The starting design was a 63-residue minibinder with three helices and a C-terminal tail, modelled against a nucleoside 2-deoxyribosyltransferase from the Patescibacteria group.

Target sequence: MPRNKNRCQVYFSAPSSFLREHKETLEKIVAAINRAGGKLTLKWFEDKHKLSPEGIFTQAIEGIKSADIVVAEISYPSTGVGQQIALALSWKIPVIALHKKGTEGPSRFTVGFQSELFSSFEYSEDELPKLLENQFSAVLKSGYVKFNFIATREINDYLEEKSKAAGISKSQYLRDILRFWIDKHEDRKEENT

Starting sequence: SDEERSIMYWALANMLMGEGKDKEEAKRIAEAKVDEYLKKGISFPDLIIEMYREYYEDSEDER

Modelled complex:
Amino acid sequence: MPRNKNRCQVYFSAPSSFLREHKETLEKIVAAINRAGGKLTLKWFEDKHKLSPEGIFTQAIEGIKSADIVVAEISYPSTGVGQQIALALSWKIPVIALHKKGTEGPSRFTVGFQSELFSSFEYSEDELPKLLENQFSAVLKSGYVKFNFIATREINDYLEEKSKAAGISKSQYLRDILRFWIDKHEDRKEENT
Amino acid sequence: SDEERSIMYWALANMLMGEGKDKEEAKRIAEAKVDEYLKKGISFPDLIIEMYREYYEDSEDER
Repeated sequence: MPRNKNRCQVYFSAPSSFLREHKETLEKIVAAINRAGGKLTLKWFEDKHKLSPEGIFTQAIEGIKSADIVVAEISYPSTGVGQQIALALSWKIPVIALHKKGTEGPSRFTVGFQSELFSSFEYSEDELPKLLENQFSAVLKSGYVKFNFIATREINDYLEEKSKAAGISKSQYLRDILRFWIDKHEDRKEENT
Repeated sequence: SDEERSIMYWALANMLMGEGKDKEEAKRIAEAKVDEYLKKGISFPDLIIEMYREYYEDSEDER
């Protein structure tokens, strides 16, 4: 049975209290993710097994690392959400941050973060399906396929040093290295055959 | 790198705001601490993981 590997893998980040205090909104966000063609990597809000703090942390890491997109609810300050966003960005996973109209909301410092991979949007529940559909479509139209791996310290330090010297991102430097290697070992690459 | 420093600074400030600090205090503390993390000489994702473990153990946000 082939599995559909083309669905956008999505990690949803929100304070754990969000399930208790904002269940209806959580359900609408999840429904909007599904309607936009996303598949959740982890449904932490459905299984109430009493995992240790370490077990919860490990699940989150695996859920984020396997994601194509992170959707984060940032209406209420949360240490855990902030860390999960940073982890996603460290792995070059785009983050769509959402803050709900009518709440006091995040500071302008939080929503104003400048990164090609970070976007923030104010939402109402009625806007969610179209908002997420547009944003997931934008990620897919980039022409890039997300590839994640945990680099060794040696590999990361090399990429950091060389990308800085070249004035480009680590991701772009890695793409350049692999393109060079491919060209040397695939002297004639015919895209139309 | 400048991008990694920016992410770390942003993350630390938001984590501190999640603990209840006001924005300006959170930013001041984050700015002072970001270089300490970056000096550890490990990969950036591992730095974020290490930071999360340190703050998770002190956090009141677990359920």

The binder's first helix lay across target residues Ala86, Leu89, Thr110 and Phe113, and joined the second helix in surrounding the target's Phe109. The third helix covered target residues Phe57, Ile61, Leu87 and Ser90, while the tail reached target Ser16. All structures and binding outcomes here were computed, and none was measured.

## Trial 1: position 9

Glutamate in place of Tyr9 compromised predicted affinity, and the starting design remained the running best. The tyrosine, in the first helix, had rested against target Phe109, whereas glutamate found no steady partner. Hydrogen bonds from binder Trp10 and Met15 also disappeared. A charged side chain was probably a poor substitute for a ring beside this hydrophobic residue.

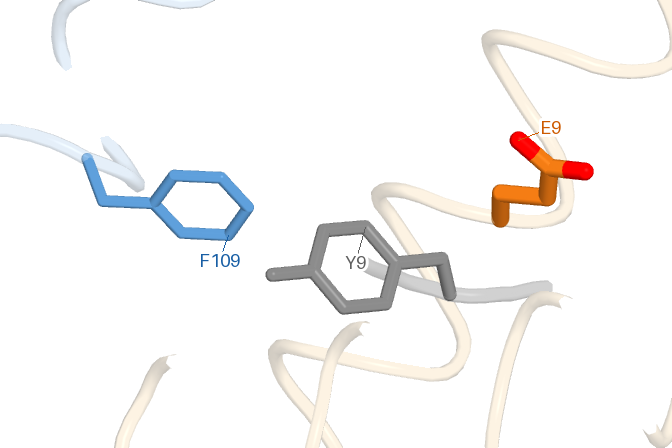
Glutamate in place of Tyr9 near target Phe109, with the old side chain gray, the new one orange and the target residue blue. These views use one predicted model apiece and draw its polar contacts as dashes; the text counts only contacts that most of the models share.

## Trial 2: positions 7, 8 and 52

Relative to the running best, leucine in place of Ile7, isoleucine in place of Met8 and glycine in place of Tyr52 raised predicted affinity, and all were carried forward. In the first helix, Leu7 kept the contacts with target Ala86, Leu89 and Phe113 and added Ser90, while position 8 stayed off the interface. In the third helix, Gly52 gave up target Phe57 and only grazed Gln83. Leucine may have fitted better, or removing the ring may have eased crowding, but the effects were not separated.

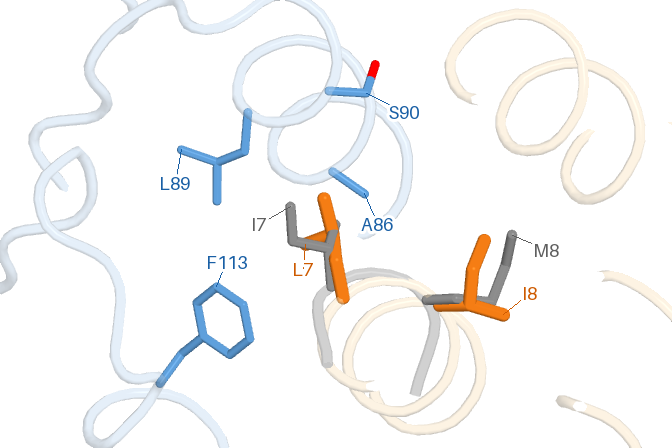
Leucine in place of Ile7 and isoleucine in place of Met8, with target Ala86, Leu89, Ser90 and Phe113.

## Trial 3: positions 3 and 14

Arginine in place of Glu3 with tryptophan in place of Asn14 was flagged for a large predicted loss of affinity and was not kept. In the first helix, Asn14 had hydrogen-bonded to target Thr110. Tryptophan instead reached a patch including target Ile74, Tyr76 and Pro77, and the binder shifted, drawing its Leu7 off target Ala86 and Leu89. Arg3 only brushed the target, so the bulky ring seemed the likelier cause.

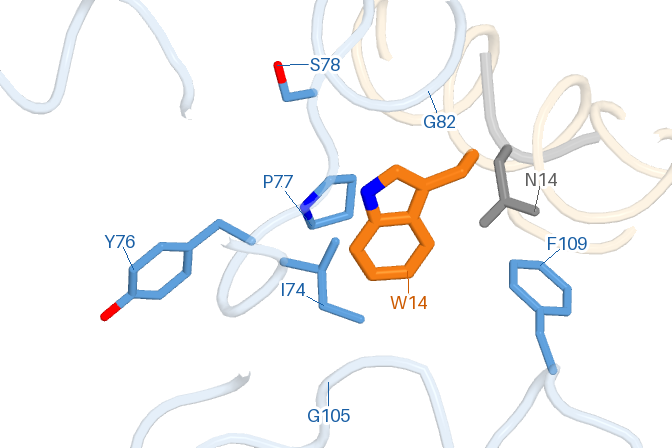
Tryptophan in place of Asn14, with target residues including Ile74, Tyr76, Pro77 and Phe109.

## Trial 4: positions 14 and 56

The model suggested that tryptophan in place of Asn14 with leucine in place of Tyr56 left affinity far lower than before, and the pair was dropped. Trp14 touched target Thr110 and hydrogen-bonded to the backbone of target Ser78, but the hydrogen bonds from binder positions 10 and 14 to Thr110 were lost. Position 56, in the third helix, had no steady contact before or after, again pointing to the tryptophan.

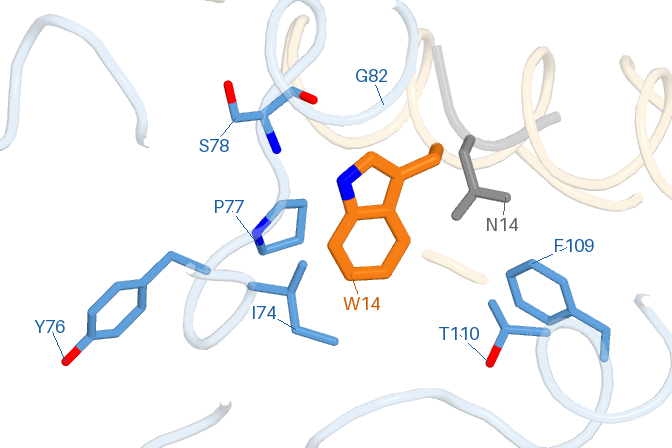
Tryptophan in place of Asn14, with target residues including Pro77, Ser78 and Thr110.

## Trial 5: positions 19 and 56

Glutamine in place of Glu19 and leucine in place of Tyr56 had the effect of raising predicted affinity, and both entered the running best. Leu56 now lay against target Thr79, and Gln19, in the first helix, kept its backbone hydrogen bond to that residue. The tail gained contacts with target Ser16 and Trp44. Closer packing or the removal of a charge near Thr79 could have contributed.

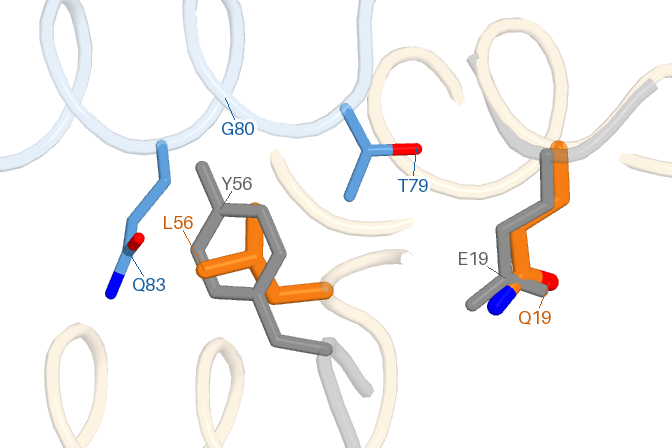
Leucine in place of Tyr56 and glutamine in place of Glu19, with target Thr79, Gly80 and Gln83.

## Trial 6: positions 48, 61 and 63

Histidine in place of Ile48, asparagine in place of Asp61 and histidine in place of Arg63 severely compromised predicted affinity, and none was retained. In the third helix, His48 hydrogen-bonded to target Gln83 and still met Leu87, but lost isoleucine's contact with Ala86. In the tail, Asn61 lost the hydrogen bonds to target Ser16, and His63 let go of target Tyr11, Ser16 and Trp44. Poorer hydrophobic packing and a loosened tail were both plausible causes.

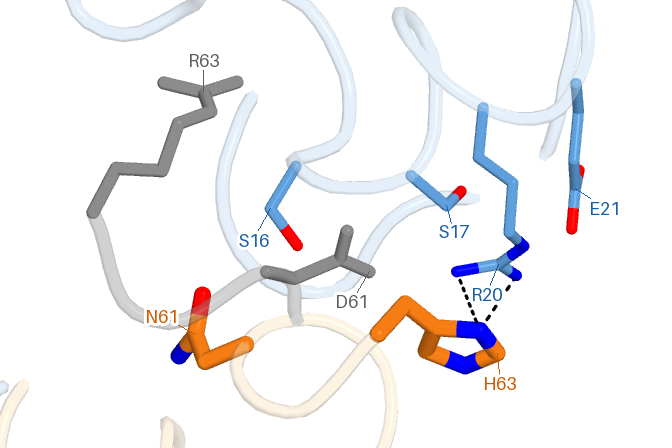
Histidine in place of Arg63 and asparagine in place of Asp61, with target Ser16, Ser17, Arg20 and Glu21 and the old binder laid onto the new pose.

## Trial 7: positions 3, 7 and 61

Against the running best, phenylalanine in place of each of Glu3, Leu7 and Asp61 sharply lowered predicted affinity, and the variant was discarded. It could not be placed reliably on the target, so no new contacts could explain the result. A ring may have been too large for the site of Leu7, and phenylalanine could not reproduce the side-chain hydrogen bonds from Asp61 to target Ser16.

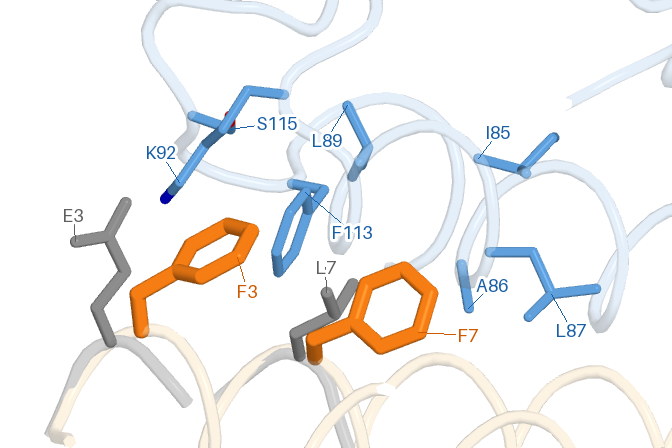
Phenylalanine in place of Leu7 and Glu3, laid onto the earlier design's pose, with target residues including Ala86, Leu89, Lys92 and Phe113.

## Trial 8: position 14

Tryptophan in place of Asn14, on its own, was flagged for a large drop in predicted affinity and was rejected. The ring again reached target Ile74, Tyr76 and Pro77 at the expense of the bond to Thr110. Along the same helix, Leu7 lost target Ala86, Tyr9 lost target Phe109, and Trp10 lost its hydrogen bond. This mutation was thus sufficient for the loss, probably because its bulk unseated neighbouring residues.

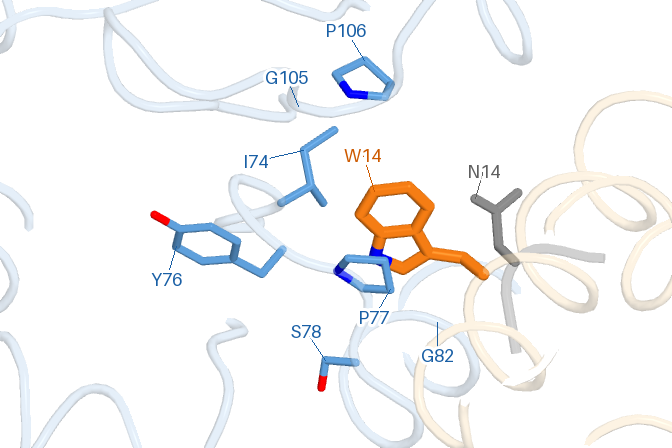
Tryptophan in place of Asn14, with target residues including Ile74, Tyr76, Pro77 and Pro106.

## Trial 9: positions 7 and 62

The model suggested that threonine in place of Leu7 with aspartate in place of Glu62 left affinity about where it was, so the running best stood. Thr7 retained target Ala86, Leu89 and Phe113 but not Ser90. In the tail, Asp62 skimmed target Ser78 and Gly80, where glutamate had made no steady contact. Position 7 appeared to tolerate a smaller branched side chain.

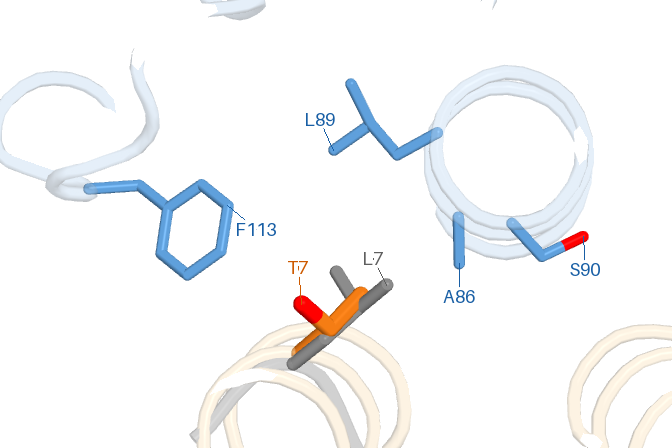
Threonine in place of Leu7, with target Ala86, Leu89, Ser90 and Phe113.

## Trial 10: positions 14 and 57

The effect of aspartate in place of Asn14 with asparagine in place of Glu57 was a steep fall in predicted affinity, and neither was kept. Asp14 traded target Thr110 for a hydrogen bond to the Gly82 backbone and a salt bridge with Arg108. The binder shifted, and its Trp10, Met15 and Gln19 lost their hydrogen bonds. Position 57, just past the third helix, remained unengaged, so the new charge at 14 had probably pulled the first helix out of position.

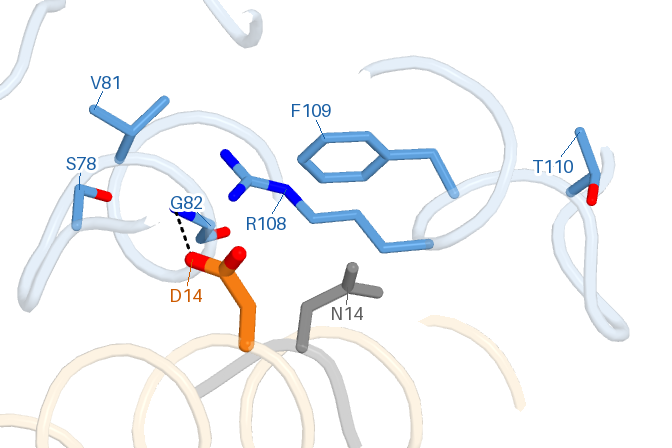
Aspartate in place of Asn14, with target residues including Gly82, Arg108 and Thr110.

## Trial 11: positions 44, 52 and 57

Threonine in place of both Phe44 and Gly52, with leucine in place of Glu57, compromised predicted affinity and was set aside. Each position gained contact: Thr44 with target Ser90, Thr52 with target Phe57 and Gln83, and Leu57 with target Pro53 and Glu54. However, the binder's backbone lost hydrogen bonds to target Thr79 and Gln83. A side chain at 52 may have held the helices away from that surface.

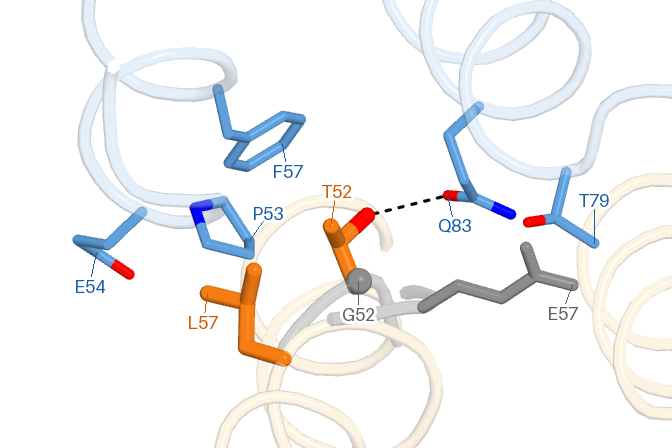
Threonine in place of Gly52 and leucine in place of Glu57, with target Pro53, Glu54, Phe57, Thr79 and Gln83.

## Trial 12: position 44

With the running best as the baseline, leucine in place of Phe44 raised predicted affinity and was carried forward. At this third-helix position, phenylalanine had made only glancing contact with target Ser90, whereas leucine settled against it. The smaller, more flexible side chain presumably fitted better, and the gain came despite a lost backbone hydrogen bond from binder Glu60 to target Ser16.

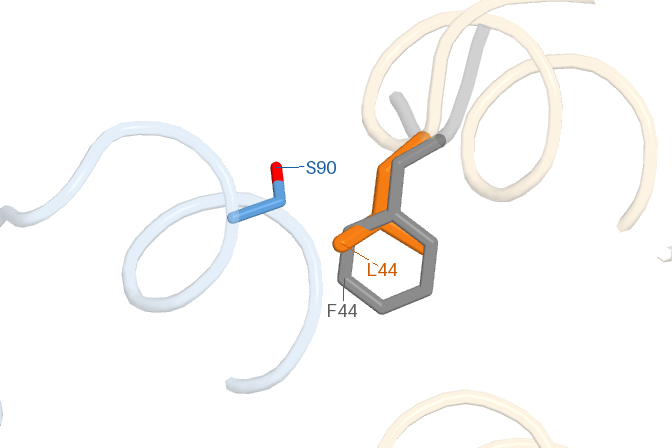
Leucine in place of Phe44, with target Ser90.

## Trial 13: positions 13 and 62

Leucine in place of Ala13 with glutamine in place of Glu62 was flagged for a large predicted affinity loss and was dropped. Leu13 still met target Phe109, but binder Tyr9 no longer did, and binder Trp10 and Asn14 each lost part of their hold on target Thr110. Position 62 moved from the edge of target Ser16 onto Ile56. Crowding around Phe109 was a likely explanation, although the tail mutation could not be excluded.

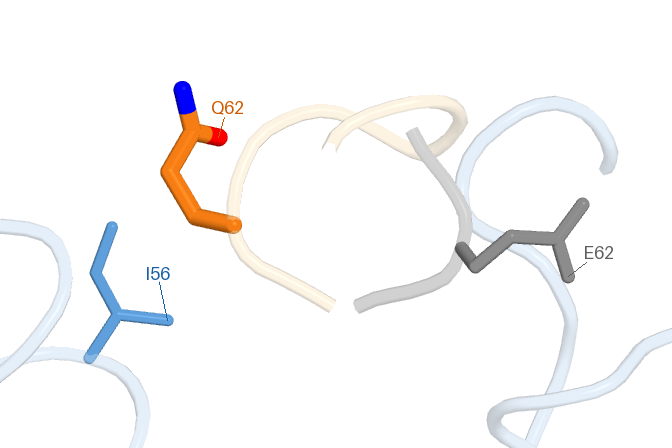
Glutamine in place of Glu62, with target Ile56 and the old binder laid onto the new pose.

## Trial 14: positions 62 and 63

The model suggested that aspartate in place of Glu62 with valine in place of Arg63 left affinity essentially unchanged, and the pair was not adopted. Asp62 formed hydrogen bonds with target Ser16, Ser78, Thr79 and Gly80. Val63 exchanged arginine's bond to the backbone of target Ala14 for hydrophobic contact with Trp44 and Ile56. These richer contacts did not explain the flat result.

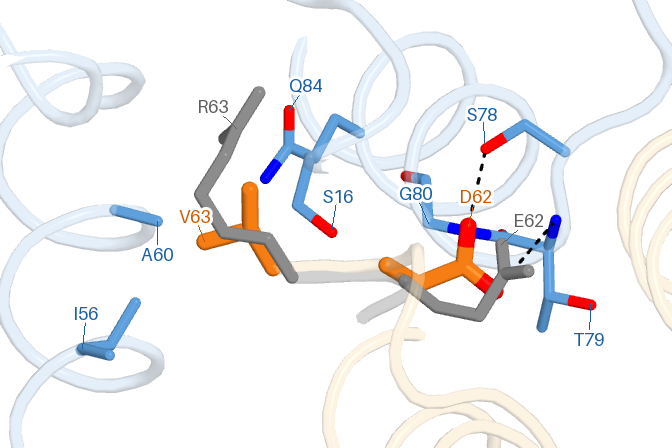
Valine in place of Arg63 and aspartate in place of Glu62, with target residues including Ser16, Ile56, Ser78 and Gly80.

## Trial 15: positions 52 and 62

Tyrosine in place of Gly52 and asparagine in place of Glu62 had the effect of lowering predicted affinity, and neither was kept. The restored tyrosine lay against target Phe57, Ala60 and Gln83 and hydrogen-bonded to Gln84, while Asn62 stayed peripheral. Meanwhile, binder Asn14, Met15 and Gln19 lost interactions with target Thr110, Gln83 and Thr79, respectively. As in trial 11, filling position 52 may have gained local contact at the first helix's expense.

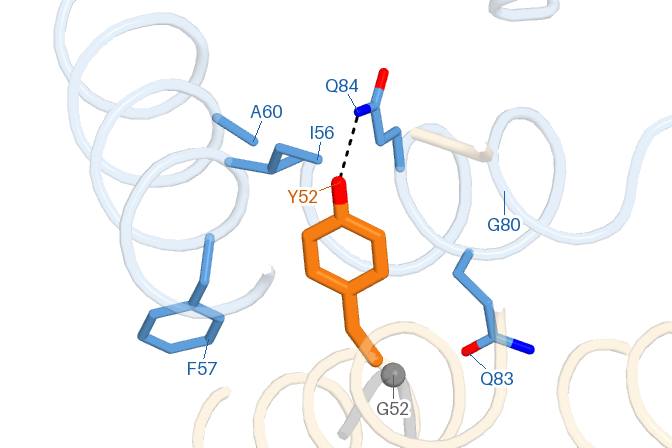
Tyrosine in place of Gly52, with target residues including Phe57, Ala60, Gln83 and Gln84.

## The final design and the target's preferences

The best design overall came from trial 12. It differed from the start by Leu7, Ile8, Gln19, Leu44, Gly52 and Leu56, had a confidently modelled interface, and was predicted to bind far better.

Final sequence: SDEERSLIYWALANMLMGQGKDKEEAKRIAEAKVDEYLKKGISLPDLIIEMGREYLEDSEDER

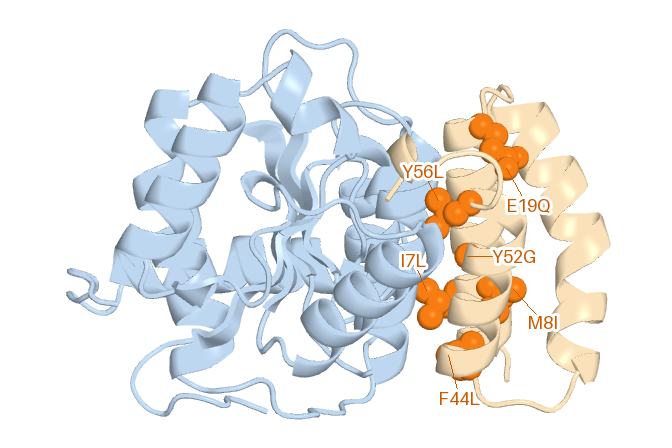
The final complex, with the target pale blue, the binder pale orange and the side chains that differ from the start as orange spheres.

In the first helix, the predictions favored aromatic Tyr9 and Trp10 and a small Ala13 around target Phe109, with a compact, neutral Asn14 hydrogen-bonded to target Thr110. Position 7 suited a medium-sized branched side chain against target Ala86, Leu89 and Phe113. Every variant that lost the Trp10 hydrogen bond, or a backbone bond to target Thr79, fared worse.

In the third helix, they favored aliphatic side chains: Leu44 at target Ser90, Ile48 and Ile49 around target Leu87, and Leu56 at target Phe57 and Thr79. Designs with glycine at 52 outperformed those with threonine or tyrosine, although that position was never changed alone. The tail kept Asp61 at target Ser16, and added contacts at 62 and 63 brought no predicted gain.

The predictions argued against glutamate at 9 and tryptophan at 14 and, less directly, against aspartate at 14, histidine at 48 and added bulk at 7, 13 or 52. Above all, they disfavored new contacts that came at the cost of the first helix's hold on target Thr79, Phe109 and Thr110.